A binder for this site on the DUF1877 family protein from Micromonosporaceae had to suit a chemically mixed surface, where aromatic side chains lie among aspartates and small polar groups. Covering the rings favors nonpolar contact, while covering the polar groups means replacing the hydrogen bonds they had with water.

Target sequence: MSMITQYARLRDGDLADLRDLLRTDHFAANDQITDRPHIDIDKAWGGLEFLLAQVDAPVDVISGGVPITDEQWGYDSPRVLTPDEVATAAAFLDTTPFGSLAAHYEPAALIADDVYPKIWHDPTSLDYLRQSYEALATFFHAAAAEGDSVLIWVS

Starting minibinder, 87 residues: GEEELEFLKIFFMNLFLEMRRLAKEGKTREEIKEGLKRRQEDIEEFKKLVKKLLPAYGINPFEDEKHNKGLEKLIDLLMSDDDDFFV

Computed backbone of the complex, before any changes:
């Protein structure tokens, strides 16, 4: 099953409207999210989560945040990181180059832990994680600069 | 079964909303197809389930008329034996 982690920036006040739309009109909710800066990290979330756990990241940018509704959006309820959490995450990501995470990369450990997706035998998988990490760091830096919160969901 | 119908409903909505996002970003038909390649195995699984389950149940998995019309169009497209995902 393809499980892709998605991120969108939310301004102050956007959350209440989005919460209502998620209950009443998924197309309108999707359109509101699409009108804001948004990225995904594809299937890299498991590998990045594994690596970020090794460096005691202060905010869980993969599986963190607080559900904003009981409604399912994709495969789970969408979660929000507050502006303070986003700023803390961005500061950490800005000062933690991927090389620091890559030092903990061990394909055998990822395979043994059954980390999704099952690509860890492929020598290109580390660079795949690097590209996703750097995109995520850039995204959080921009969100923090504007005081935005960040919506996270899996689809 | 009930679990298969739930997977159908969730995946169908995810795929439809993703295509709608790509279209709103100005992506062409070919660019949308390219963007969906990362889900190709799930799309093939979905096609098999639709062929198996919809005739047997004679049901639309969504009751909301607005979502239902969009999803019916996507089901019709996916059930074609055309190699073009969107035709």
């Amino acid at each position: 099953m393809s499980m892709i982690t998605q991120y969108a920036r939310l301004r102050d006040g956007d959350l209440a409207d989005l919460r209502d739309l998620l209950r009443t009109d998924h197309f309108a909710a999707n359109d509101q999210i699409t009108d804001r800066p948004h990225i995904d990290i594809d299937k890299a979330w498991g590998g990045l989560e594994f690596l970020l756990a090794q460096v005691d990241a202060p905010v869980d940018v993969i599986s963190g945040g607080v559900p904003i509704t009981d409604e399912q959006w994709g495969y789970d309820s969408p979660r929000v990181l507050t502006p303070d959490e986003v700023a803390t995450a961005a500061a950490f990501l800005d000062t933690t180059p991927f090389g620091s995470l890559a030092a903990h990369y061990e394909p055998a450990a990822l395979i043994a832990d059954d980390v999704y997706p099952k690509i860890w035998h492929d020598p290109t998988s580390l660079d795949y994680l690097r590209q996703s990490y750097e995109a995520l760091a850039t995204f959080f830096h921009a969100a923090a600069a504007e005081g935005d919160s960040v919506l996270i969901w899996v689809s | 079964g009930e679990e298969e119908l739930e997977f159908l409903k969730i995946f169908f909505m995810n795929l439809f909303l993703e295509m709608r996002r790509l279209a709103k970003e100005g992506k062409t038909r070919e660019e949308i197809k390219e963007g969906l390649k990362r889900r190709q195995e799930d799309i093939e699984e979905f096609k098999k389930l639709v062929k198996k389950l919809l005739p047997a149940y004679g049901i639309n998995p969504f009751e909301d008329e607005k979502h239902n019309k969009g999803l019916e169009k996507l089901i019709d497209l996916l059930m074609s034996d055309d190699d073009d995902f969107f035709v």

Every structure and effect here was computed, and no binding measurements were involved. Each variant was made from the best design so far, which I'll call the template.

The first mutation was R38K. Binder R38, in a loop, formed salt bridges with target D40 and D42, lay against target I4, and made backbone hydrogen bonds with target S2 and K43. With R38K, the binder was predicted to bind far less tightly. It could not be placed reliably on the target. Lysine keeps the charge, so the likely loss was arginine's reach and its flat guanidinium group, which can engage neighboring carboxylates together.

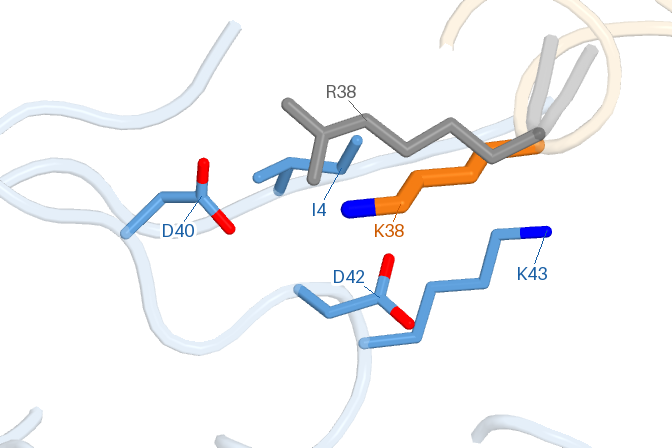
R38K near target I4, D40, D42 and K43, with the old side chain gray, the new one orange and target residues blue. Only one of the repeated predictions is pictured each time, with dashes for its possible hydrogen bonds; the description keeps to bonds found in a majority of the models.

R21K changed a helix 1 arginine that hydrogen bonded to target N30 and rested on target T34. For this variant, binding was expected to be on par with the template's. Lysine kept the T34 contact but lost the hydrogen bond, while binder K24 left T34 and paired with target D31. The bond may have been worth little, or the new pair compensated. The template kept R21.

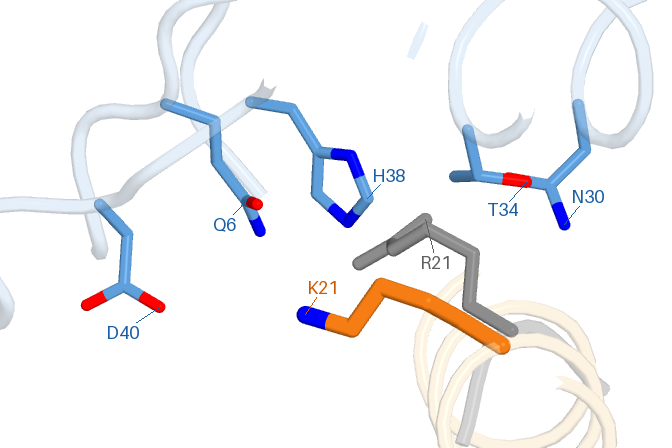
R21K near target Q6, N30 and T34.

R39L replaced a loop arginine that lay against target I4 and hydrogen bonded to the side chain and backbone of target S155. It made predicted binding much weaker, and no dependable arrangement emerged. Leucine might suit I4, but its side chain offers S155 no hydrogen bonds.

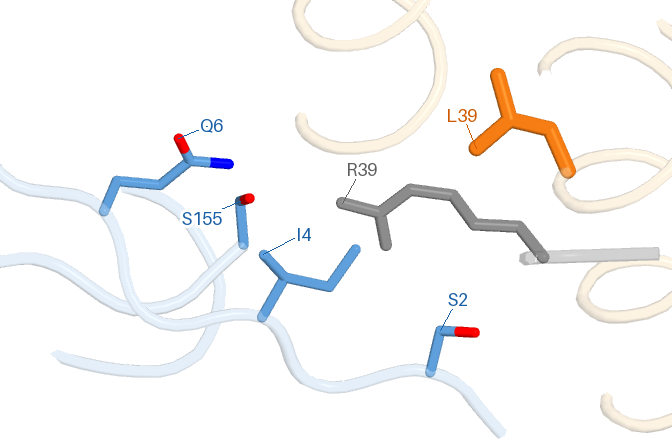
R39L near target S2, I4, Q6 and S155.

D42M altered the binder's own D42, in helix 3, which touched target M1 and S2 and hydrogen bonded to the S2 side chain and backbone. The modelled interface was far less stable, leaving the binder's position uncertain. A small carboxylate probably suited the hydrogen bond donors at the target's N-terminus in a way that the longer, nonpolar methionine could not.

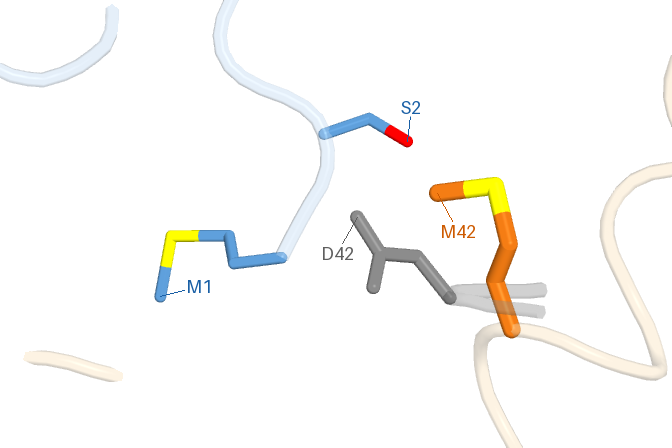
D42M near target M1 and S2, with the variant laid onto the earlier design's pose.

E25S shortened a helix 1 glutamate that hydrogen bonded to target H38. With it in place, the target was predicted to be engaged about as well as by the template. Serine only grazed target T34, and binder K24 lost its salt bridge to target D35. These polar contacts apparently contributed little, and the template stayed unchanged.

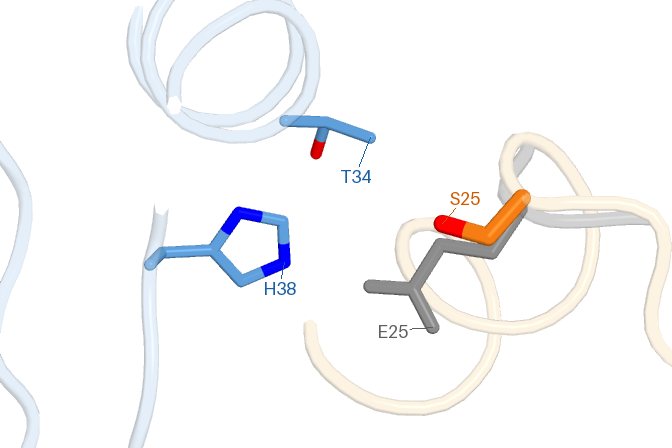
E25S near target T34 and H38.

R38E reversed the charge of the binder arginine paired with target D40 and D42. The binder appeared in the calculation to bind far less tightly, with no trustworthy placement. Besides removing the guanidinium, this presumably set one carboxylate against others.

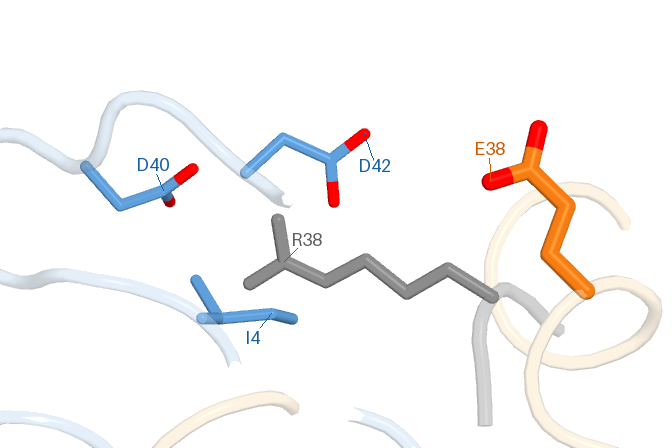
R38E near target I4, D40 and D42.

R39E put an acid in place of the binder arginine that met target I4 and S155. Binding was expected to be much weaker than the template's, and the complex was again poorly defined. Glutamate is polar, but like leucine it is shorter than arginine and has no side-chain donor, which suggests that S155 needed a long hydrogen bond donor.

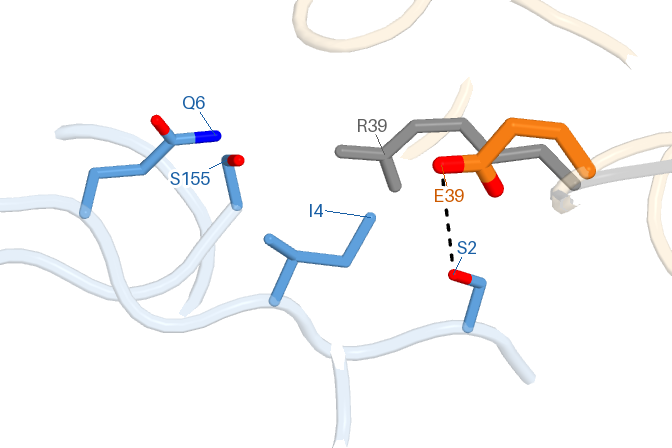
R39E near target S2, I4, Q6 and S155.

M13F changed a helix 1 methionine that sat against target F27. It made predicted binding stronger, and the variant became the template. The new ring contacted both H26 and F27 of the target, plausibly because a broad, rigid side chain covered this aromatic patch better than a flexible one.

Other contacts shifted too. Binder K24 traded target T34 for D31, binder R39 reached target S2, and binder D42 hydrogen bonded to target Y75. Binder E25 lost its bond to target H38, and binder R38 its backbone bond to target S2.

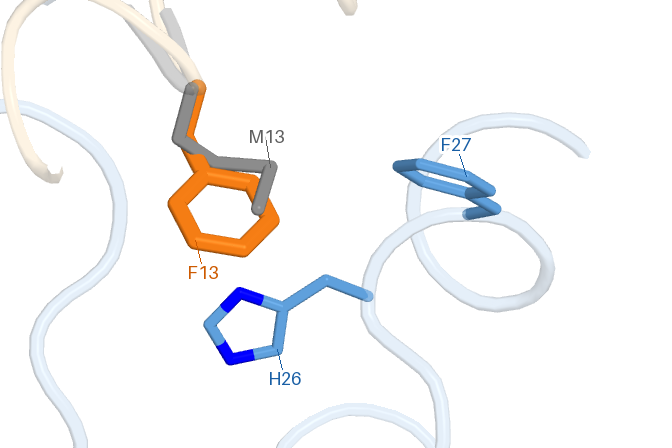
M13F near target H26 and F27.

R38M was made on this new template, where binder R38 still paired with target D40 and D42 and contacted target I4 and K43. The computed interface was far less stable, and no convincing binding mode was found. Methionine mimics arginine's nonpolar stem, so the stem alone seemed insufficient.

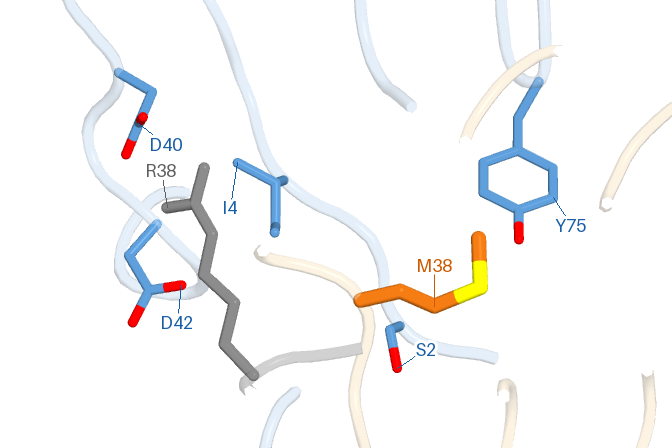
R38M near target I4, D40 and D42, with the variant laid onto the earlier design's pose.

K66F replaced a helix 4 lysine that, in this template, formed a salt bridge with target D25 and leaned on target F27. With K66F, the target was predicted to be engaged far worse. The phenylalanine made no consistent contact, and binder H67 lost target F27, while binder F13 picked up target W73 and G74. Losing the charge pair may have loosened helix 4 and let the binder shift.

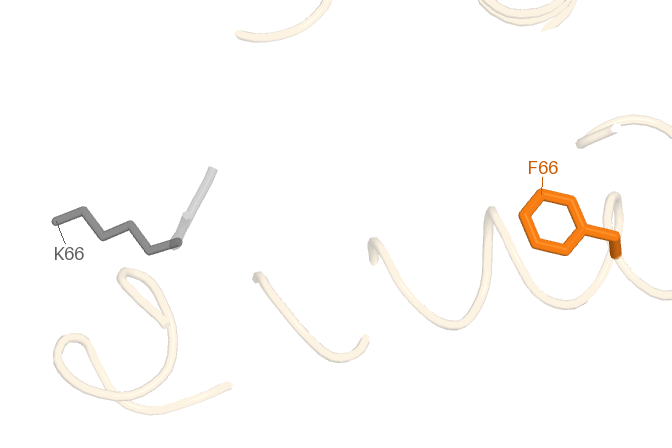
K66F, with the old binder laid onto the new pose and no target residue close enough to draw.

I10K put a charge into helix 1 where isoleucine had rested on target Y75. The binder was predicted to bind much less tightly. Lysine scarcely reached Y75, and binder N14, R20 and D42 lost packing against target S155, F27 and S2, respectively. A branched hydrocarbon was probably a better partner for the ring than a flexible side chain whose tip needs water.

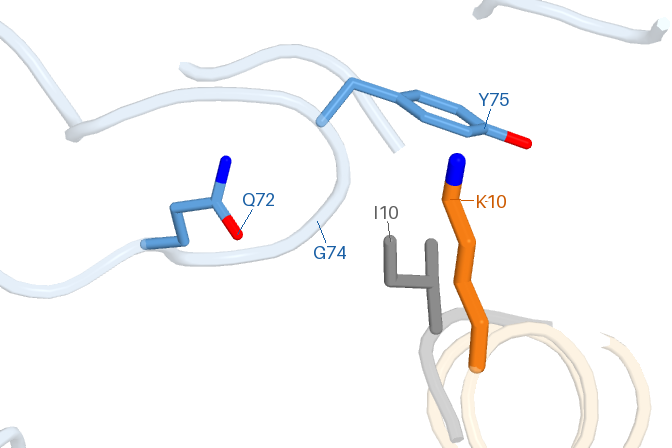
I10K near target Q72, G74 and Y75.

H67Y enlarged a helix 4 histidine that contacted target F27. For this variant, binding was expected to be stronger than the template's, so it was carried forward along with M13F. Tyrosine lay against target H26 and F27 and hydrogen bonded to the H26 backbone. Binder F12 also reached F27, although binder K24 lost its salt bridge to target D31. The likely advantage was a larger ring with a hydroxyl able to reach the main chain.

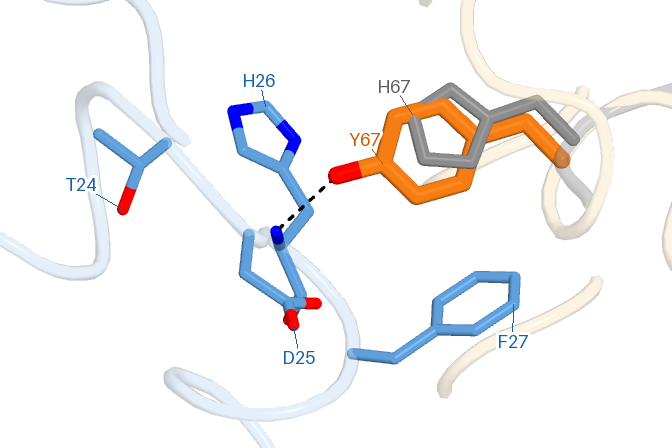
H67Y near target D25, H26 and F27.

K66P changed the neighboring binder lysine, still paired with target D25 and touching target F27. It made predicted binding much weaker. Proline held no lasting contact, and binder F12 and F13 both came off F27, which a few new contacts elsewhere did not offset. Proline may have distorted helix 4, but phenylalanine had also fared badly, so the missing lysine contacts were the simpler explanation.

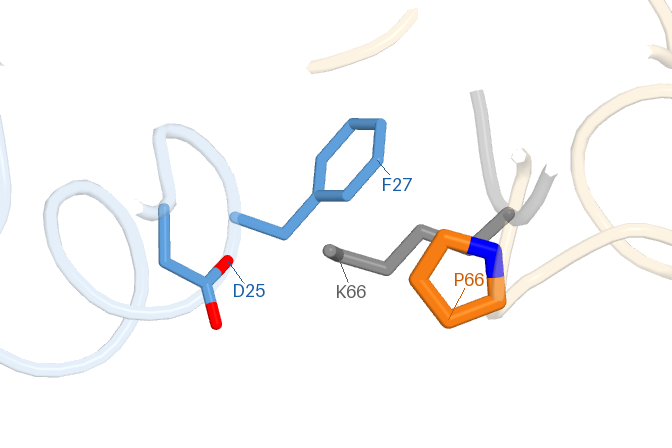
K66P near target D25 and F27.

R38Y put an aromatic ring in place of the binder arginine spanning target I4, D40, D42 and K43. The modelled interface was far less stable. Tyrosine retained only the I4 contact, while binder F11 lost target Y75 and binder F12 and F13 lost target F27. Together with the other substitutions here, this suggested that the guanidinium's salt bridges helped position the whole binder.

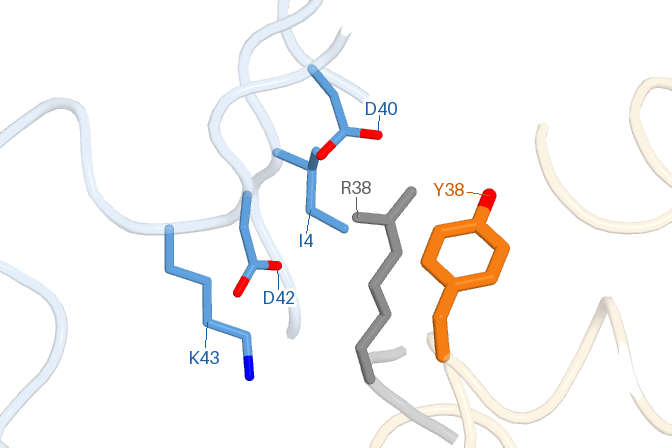
R38Y near target I4, D40, D42 and K43.

L17P altered a helix 1 leucine nestled among target F27, N30 and W73. With it in place, the target was predicted to be engaged far worse than by the template. Proline merely brushed N30, binder I10 and F11 left target Y75, and binder F13 left F27. Binder E6, K9 and I10 met target M1 instead. Lost nonpolar bulk and a disturbed helix were both plausible causes, and this variant could not separate them.

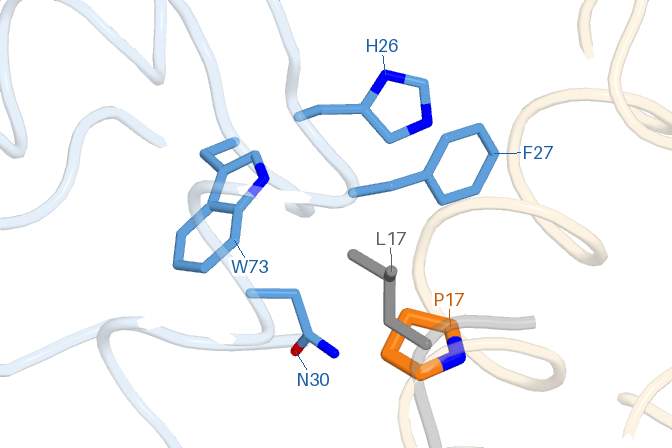
L17P near target F27, N30 and W73.

The best design overall carried M13F and H67Y. Its interface was confidently modelled, and it was predicted to bind far better than the start.

Final sequence: GEEELEFLKIFFFNLFLEMRRLAKEGKTREEIKEGLKRRQEDIEEFKKLVKKLLPAYGINPFEDEKYNKGLEKLIDLLMSDDDDFFV

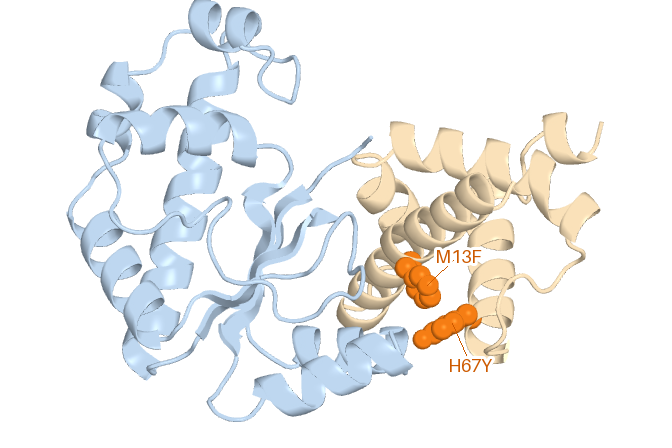
The final complex, with the target pale blue, the binder pale orange and side chains that differ from the start as orange spheres.

For this target, the predictions favored aromatic cover over its H26 and F27, supplied by phenylalanine at binder position 13 and tyrosine at 67. They also favored keeping nonpolar binder I10 against target Y75, and binder L17 against target F27 and W73.

On the polar side, they favored arginine at binder 38 for target D40 and D42, arginine at 39 for target S155, aspartate at 42 for the target's N-terminus, and lysine at 66 for target D25. Binder positions 21 and 25 were more forgiving, accepting lysine and serine, respectively. The changes to avoid were nonpolar or acidic replacements for the loop arginines, even lysine at 38, nonpolar residues at 42 or 66, lysine at 10, and proline in the contacting helices.